Mutations in a minibinder against a Nitrospirota phosphopantetheine-binding protein

Target, a phosphopantetheine-binding protein from Nitrospirota (possibly one domain of it): MTEEVDMTREEVKDNLVKIIGEVLPGEDVSDIADDNVPFVNRVEMDSMDFLDIVLSLTKEYKIDIPDSDFSHLRTMKDTLDYLMPKIS

Starting binder: QLENLEIVAREDKLKLNGKEATYKRVYAIDKKTGKPVGLSVAILALPNGKNKLRFREGKKIEYKEVSKEFVDKFLKASPEEQIELAKKELGLL

Folding the sequences together gives this model.
Amino acid sequence: MTEEVDMTREEVKDNLVKIIGEVLPGEDVSDIADDNVPFVNRVEMDSMDFLDIVLSLTKEYKIDIPDSDFSHLRTMKDTLDYLMPKIS
Amino acid sequence: QLENLEIVAREDKLKLNGKEATYKRVYAIDKKTGKPVGLSVAILALPNGKNKLRFREGKKIEYKEVSKEFVDKFLKASPEEQIELAKKELGLL
């Protein structure tokens, strides 16, 4: 078993905050960790920024995120609920 | 001055509404820190021809629908040229 297979929810959450901050340089992303608030209510993010984030996740975790699933990626909670089953 | 910057390109293929699209992002990284500096260009090339160009410099963001001919020219250019092509297309010079 590799260390990469057993990432905790908190580790995945921290990594997602990091990715969003890299995609949105100059934005204060400290509040984006609020589990139930849509990301777009905390930071200015357009559809191409969102796509950047999704593509970063697919490459890092080596998973597929079809566009039919994008509606599940609107809040920190929903995004983690989506990602955790797929990462293992 | 680009001398202190590294220009990085990332190209991805993806499916949107069941059709293949190409996403290309070109962005600047400070060579000393290794961190993005908030200068980037993105192209989303769509099979229906409604291609999207985005330019970002700090908080300044510009968008334009661009032709297939522009997309083809953009994708053949070097990363530094891609930034300049985007500025020219958007009238930012």

The site combines the target's hydrophobic M48, L51 and L55 with its acidic D46, D49 and D52, flanked by S56, K59 and D67. The binder presents a β-sheet to this surface, with L14 and Y23 against the hydrophobic residues and R10, R25, R54 and R56 paired with aspartates. All structures and effects on binding described here are computed predictions, not measurements.

Each variant is compared with the baseline, the best design up to that point.

Variant 1. When introduced into strand 5 of the binder, Y63F has no predicted effect on binding. The tyrosine lies against target D46 and hydrogen-bonds to it, whereas phenylalanine keeps only the ring contact. The hydrogen bond appears dispensable, and Y63 stays.

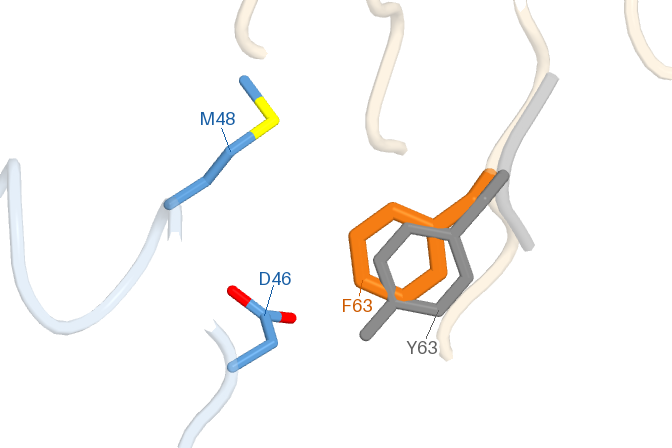
Y63F beside target D46 and M48, with the old side chain in gray, the new one in orange and target residues in blue. Throughout, dashed lines are the polar contacts of just the one model drawn; only those that persist from model to model count as bonds in the text.

Variant 2. The binder bearing R54K, in strand 4, is predicted to outperform the baseline. Arginine forms salt bridges with target D46, D49 and D52 and touches M48; lysine keeps all but the D52 bridge. Binder K52 also gains contact with target M48, and binder R56 with target P25. The smaller charged group may let neighboring residues settle closer. R54K enters the baseline.

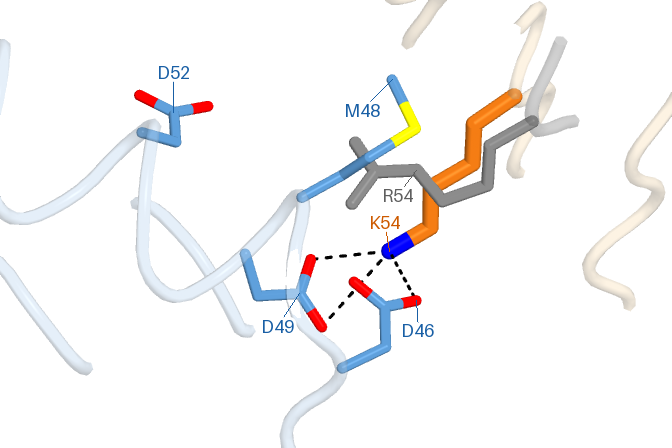
R54K with target D46, M48, D49 and D52.

Variant 3. Under R56K, also in strand 4, predicted binding is unaffected. Arginine rests against target P25, which lysine only grazes. Binder P36 picks up contact with that proline and binder D12 with target K59, possibly offsetting the loss. R56 is retained.

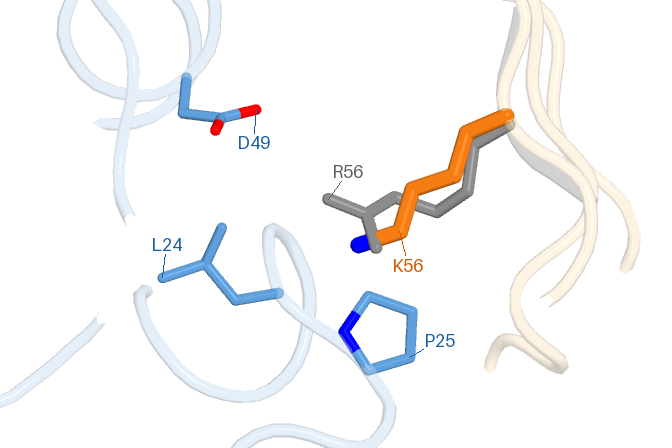
R56K with target L24, P25 and D49.

Variant 4. Relative to the baseline, Y27R with G38A greatly strengthens the predicted association. In strand 2, Y27 has no lasting contact with the target, while arginine reaches target V23 and forms a salt bridge with D52. In a binder loop, alanine turns glycine's marginal contact with target P25 into proper packing. Binder R25 loses its packing against target D52. Both the added charge and the added methyl group suit their surroundings, but their contributions cannot be separated. Both are carried forward.

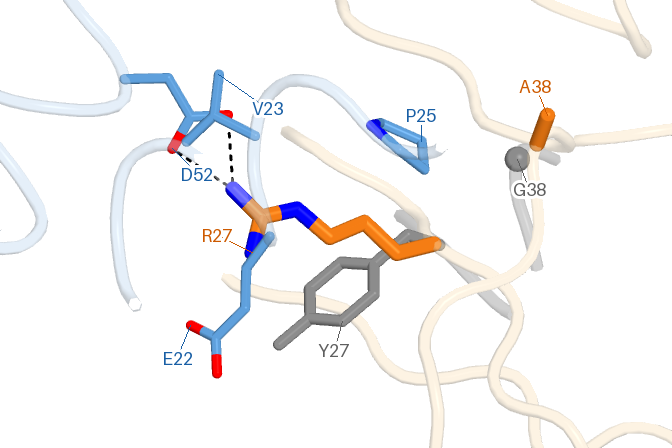
Y27R and G38A with target E22, V23, P25 and D52.

Variant 5. Predicted binding with L16K, in strand 1, worsens. Leucine lightly touches target D67 and F70, while lysine makes no persistent contact despite the nearby acid. Binder N17 loses its backbone hydrogen bond to target D67 and binder K54 its packing against target D46, although binder R27 gains a salt bridge with target E22. A nonpolar side chain may help seat this edge of the sheet, and L16 stays.

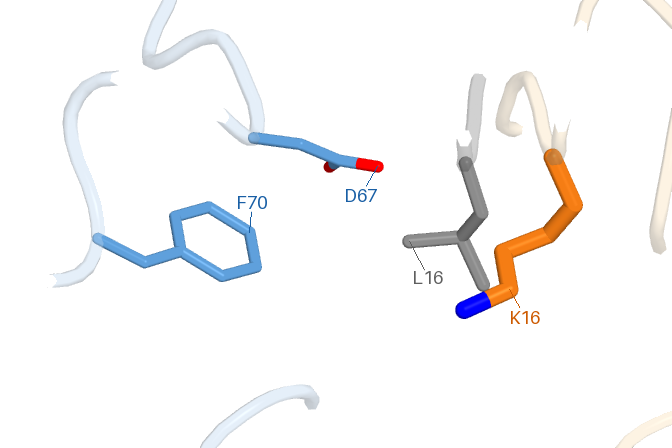
L16K with target D67 and F70.

Variant 6. When introduced into strand 2, R27K impairs predicted binding. Arginine's contact with target V23 and salt bridge with D52 give way to a glancing contact with E22. Binder R56 also leaves target P25, while binder R10 and R25 gain packing against target K59 and D52, respectively. Charge alone seems insufficient here, and arginine's reach or broad guanidinium group may matter. R27 is kept.

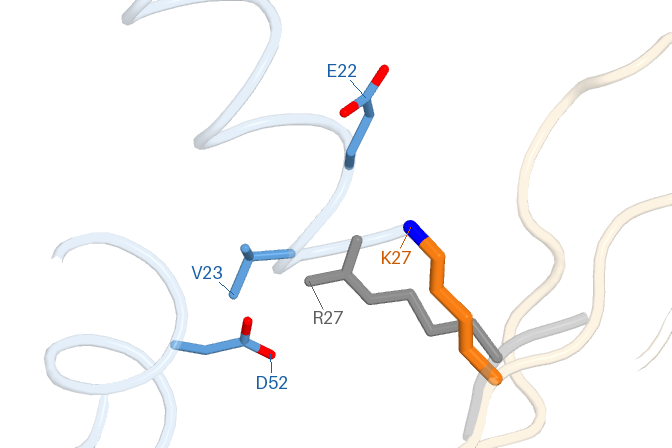
R27K with target E22, V23 and D52.

Variant 7. The binder bearing the loop mutation N17Q is predicted to perform like the baseline. Both residues make a backbone hydrogen bond to target D67, which plausibly explains why side-chain length matters little. N17 remains.

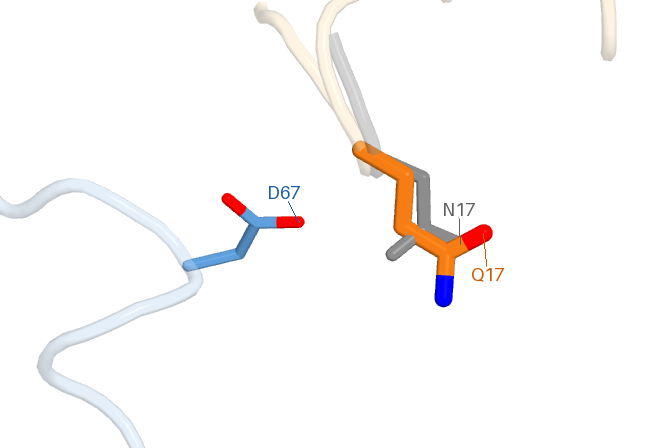
N17Q with target D67.

Variant 8. Under A42N, in strand 3, predicted binding is better. Alanine just brushes target M48, and asparagine brushes both M48 and D52. The larger changes lie elsewhere: binder Y23 moves its hydrogen bond from target D52 to the backbone of M48, binder R10 gains contact with target K59, and binder R27 loses its contacts with target V23 and D52. These shifts do not clearly explain the gain, but they suggest that the R27 salt bridge is not essential. A42N joins the baseline.

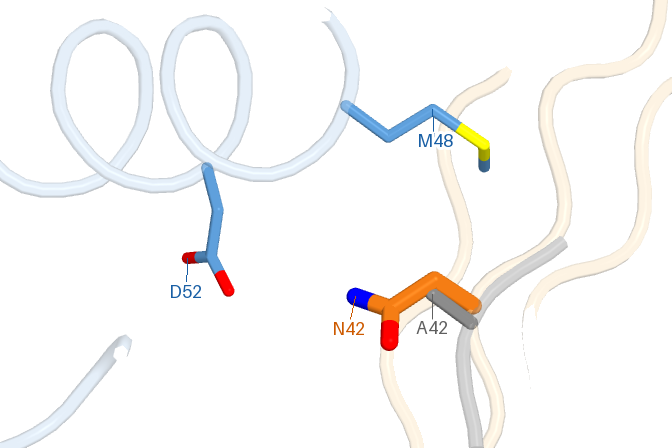
A42N with target M48 and D52.

Variant 9. Relative to the baseline, N42K does not alter the predicted association. In place of asparagine's faint contacts, lysine lies against target D52 and forms salt bridges with it and D49. Binder L44 gains contact with target M48, but binder R56 loses its bridge to target D49. The lysine may simply compete for aspartates that already have partners. N42 stays.

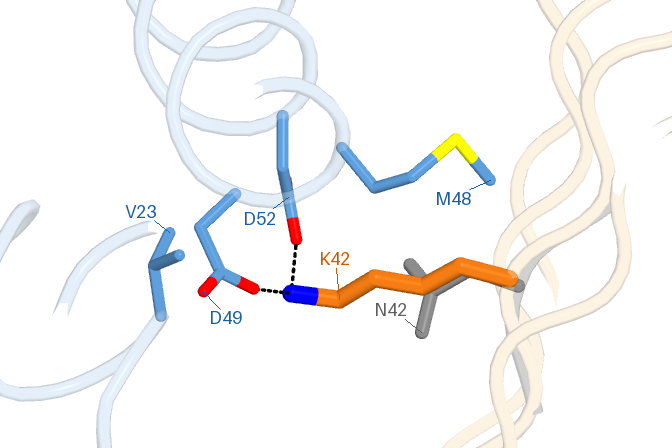
N42K with target V23, M48, D49 and D52.

Variant 10. Predicted binding with E11Y and Y23L worsens sharply. In strand 1, E11 grazes target K59, and tyrosine there finds no stable partner. In strand 2, leucine keeps Y23's contacts with target M48, L51, D52 and L55 but cannot donate its hydrogen bond to the M48 backbone. Binder R10 loses its salt bridge with target D52, while binder L16 gains contact with target L51 and binder R25 a hydrogen bond to target S56. Leucine may fill the central position less well, though E11Y could also contribute. Neither is kept.

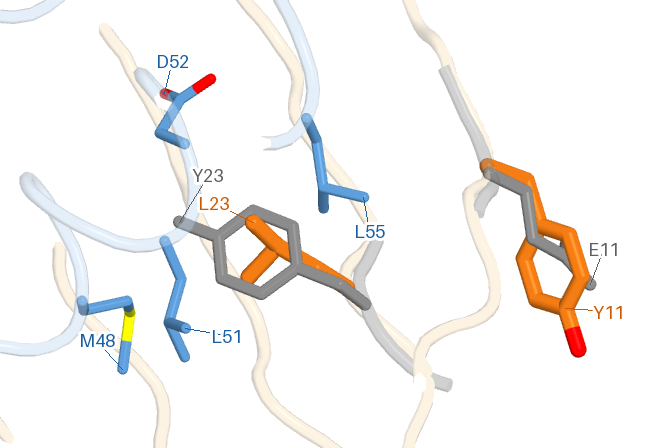
Y23L and E11Y with target M48, L51, D52 and L55.

Variant 11. When introduced into a binder loop, V37A has no predicted effect on binding. Valine's slight contact with target P25 disappears, as does the salt bridge between binder R56 and target D49. Neither seems to contribute much, and the baseline keeps V37.

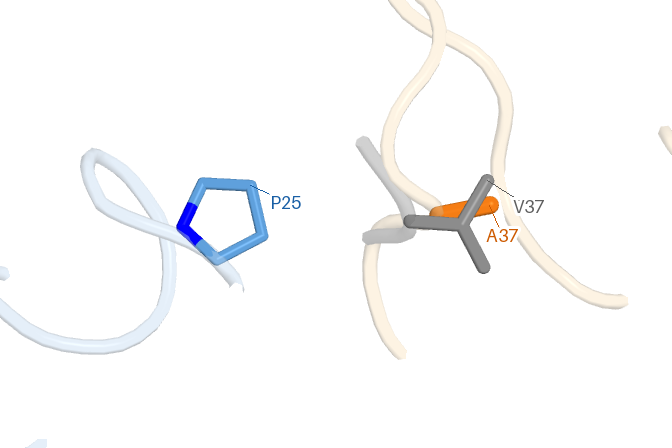
V37A with target P25.

Variant 12. The binder bearing Y23F is predicted to match the baseline. Phenylalanine preserves the packing against target M48, L51, D52 and L55 and gives up only the hydrogen bond to the M48 backbone. Loss of that bond alone is therefore unlikely to explain variant 10, and the aromatic ring may be the more useful feature. Y23 remains.

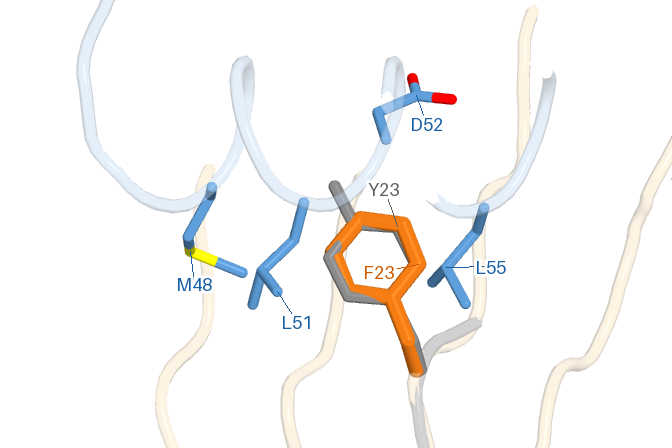
Y23F with target M48, L51, D52 and L55.

Variant 13. Under L14F with L44N, predicted binding is worse. In strand 1, phenylalanine contacts target L51 and L55 just as leucine does. In strand 3, asparagine only skims target M48 and L51, where leucine sits firmly against L51. Binder K52 loses target M48, while binder D12 gains packing against target K59 and binder R25 a hydrogen bond to target S56. A polar amide beside the hydrophobic patch is a plausible cause, but the bulk of F14 cannot be excluded. Both leucines stay.

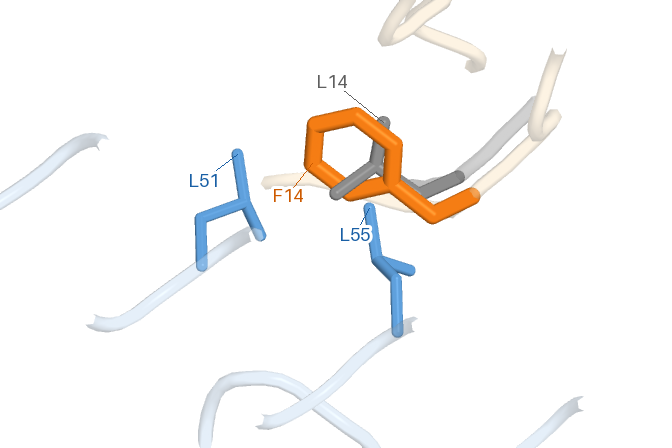
L14F with target L51 and L55.

Variant 14. Relative to the baseline, Y23D with R25Q, both in strand 2, greatly weakens the predicted association. Aspartate keeps only the L55 contact from tyrosine's packing on the target and places a negative charge near target D52. Glutamine still touches D52 but lacks arginine's salt bridge. Binder R10 also loses its bridge to that aspartate, although binder N42 gains a hydrogen bond to it. Lost packing and poorer charge matching probably both contribute, and neither mutation is retained.

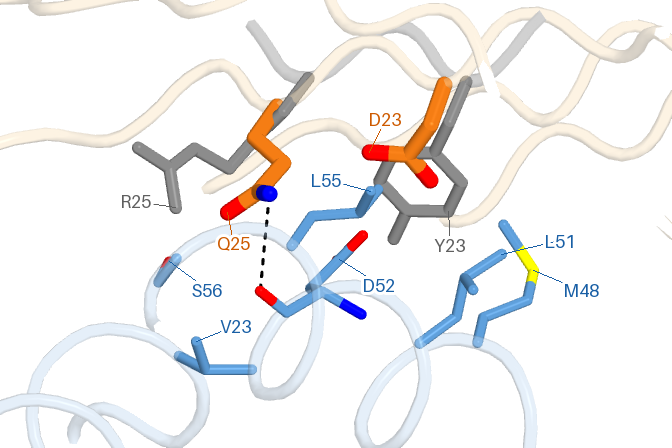
Y23D and R25Q with target V23, M48, L51, D52, L55 and S56.

Variant 15. Predicted binding with R25Y worsens markedly. Arginine lies against target D52 and forms a salt bridge with it, whereas tyrosine hardly reaches it. The neighbors rearrange: binder Y23 gains a hydrogen bond to target D52 but leaves L51, binder L16 meets target L51, and binder R10 shifts its packing from target K59 to S56. This single mutation suggests that the positive charge at binder position 25 matters, consistent with variant 14. R25 stays.

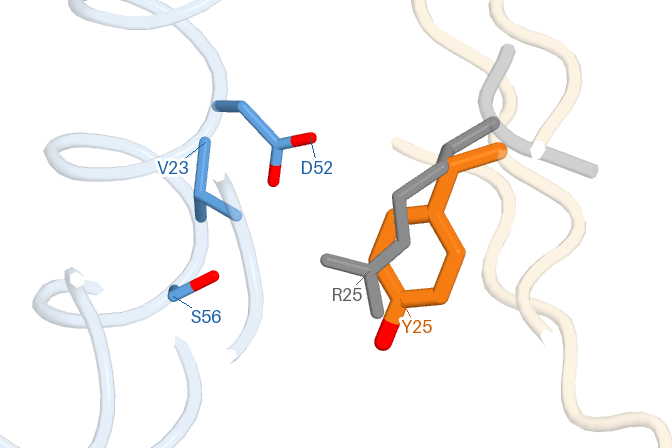
R25Y with target V23, D52 and S56.

Variant 16. When introduced into strand 1, L16I leaves predicted binding unchanged. Leucine rests against target D67, and isoleucine touches it more lightly. Together with variant 5, this suggests that nonpolar character matters more here than exact shape. L16 is retained.

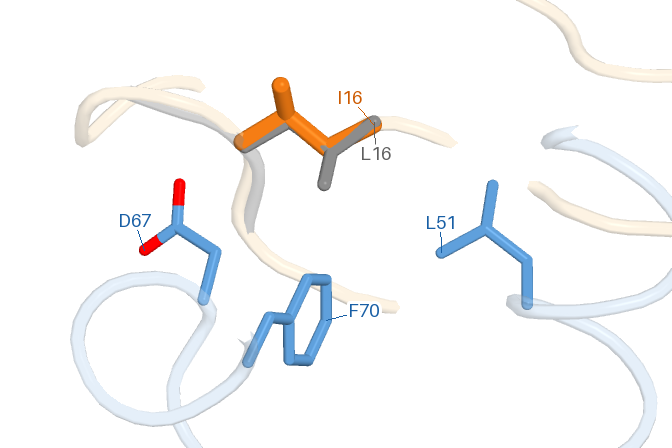
L16I with target L51, D67 and F70.

Variant 17. The binder bearing R10Y, in strand 1, is predicted to underperform the baseline. Arginine forms a salt bridge with target D52, hydrogen-bonds to S56 and touches K59; tyrosine only lies against L55 and K59. Binder D12 loses its bridge to target K59 and binder L14 its contact with target L55. Binder Y23 switches its hydrogen bond from the target's M48 backbone to D52, and binder N42 settles against target M48. The added packing apparently does not replace the lost polar interactions, so R10 stays.

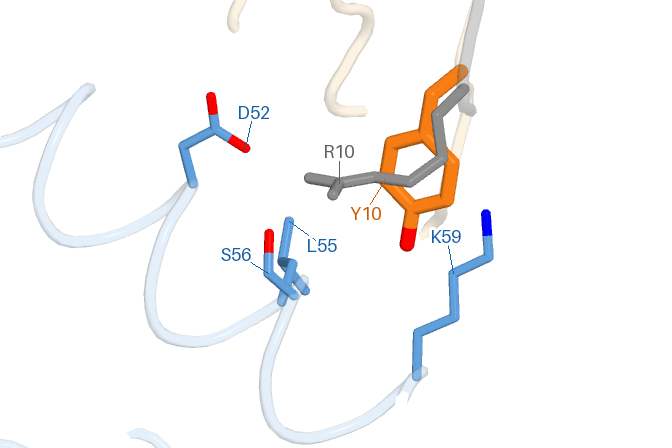
R10Y with target D52, L55, S56 and K59.

The best design overall is variant 8, which carries R54K, Y27R, G38A and A42N. It is predicted to bind far better than the starting binder, and its interface is modelled with confidence.

Final binder: QLENLEIVAREDKLKLNGKEATYKRVRAIDKKTGKPVALSVNILALPNGKNKLKFREGKKIEYKEVSKEFVDKFLKASPEEQIELAKKELGLL

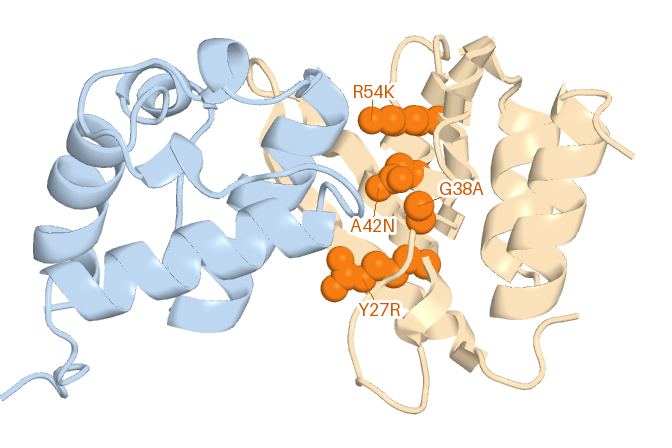
The final complex, with the target in pale blue, the binder in pale orange and the side chains that differ from the start as orange spheres.

The predictions favor a binder that covers the target's M48, L51 and L55 with nonpolar side chains and meets the adjacent aspartates with well-placed positive charges. An aromatic residue at binder position 23, either tyrosine or phenylalanine, occupies the center, supported by L14 and L44. Binder R25 and R10 pair with target D52, and lysine is preferred to arginine at binder position 54, facing target D46 and D49. Toward the edges, the predictions favor leucine or isoleucine at binder position 16, asparagine or lysine at 42, and R27 together with A38, the alanine resting against target P25.

The changes to avoid are tyrosine in place of binder R10 or R25 and lysine at binder position 16 or 27. On the weaker evidence of paired mutations, so are a nonaromatic residue at 23, especially an acid near target D52, and a polar residue at 44. The hydroxyl groups of binder Y23 and Y63 appear individually optional, and extra salt bridges to aspartates that are already paired need not improve predicted binding.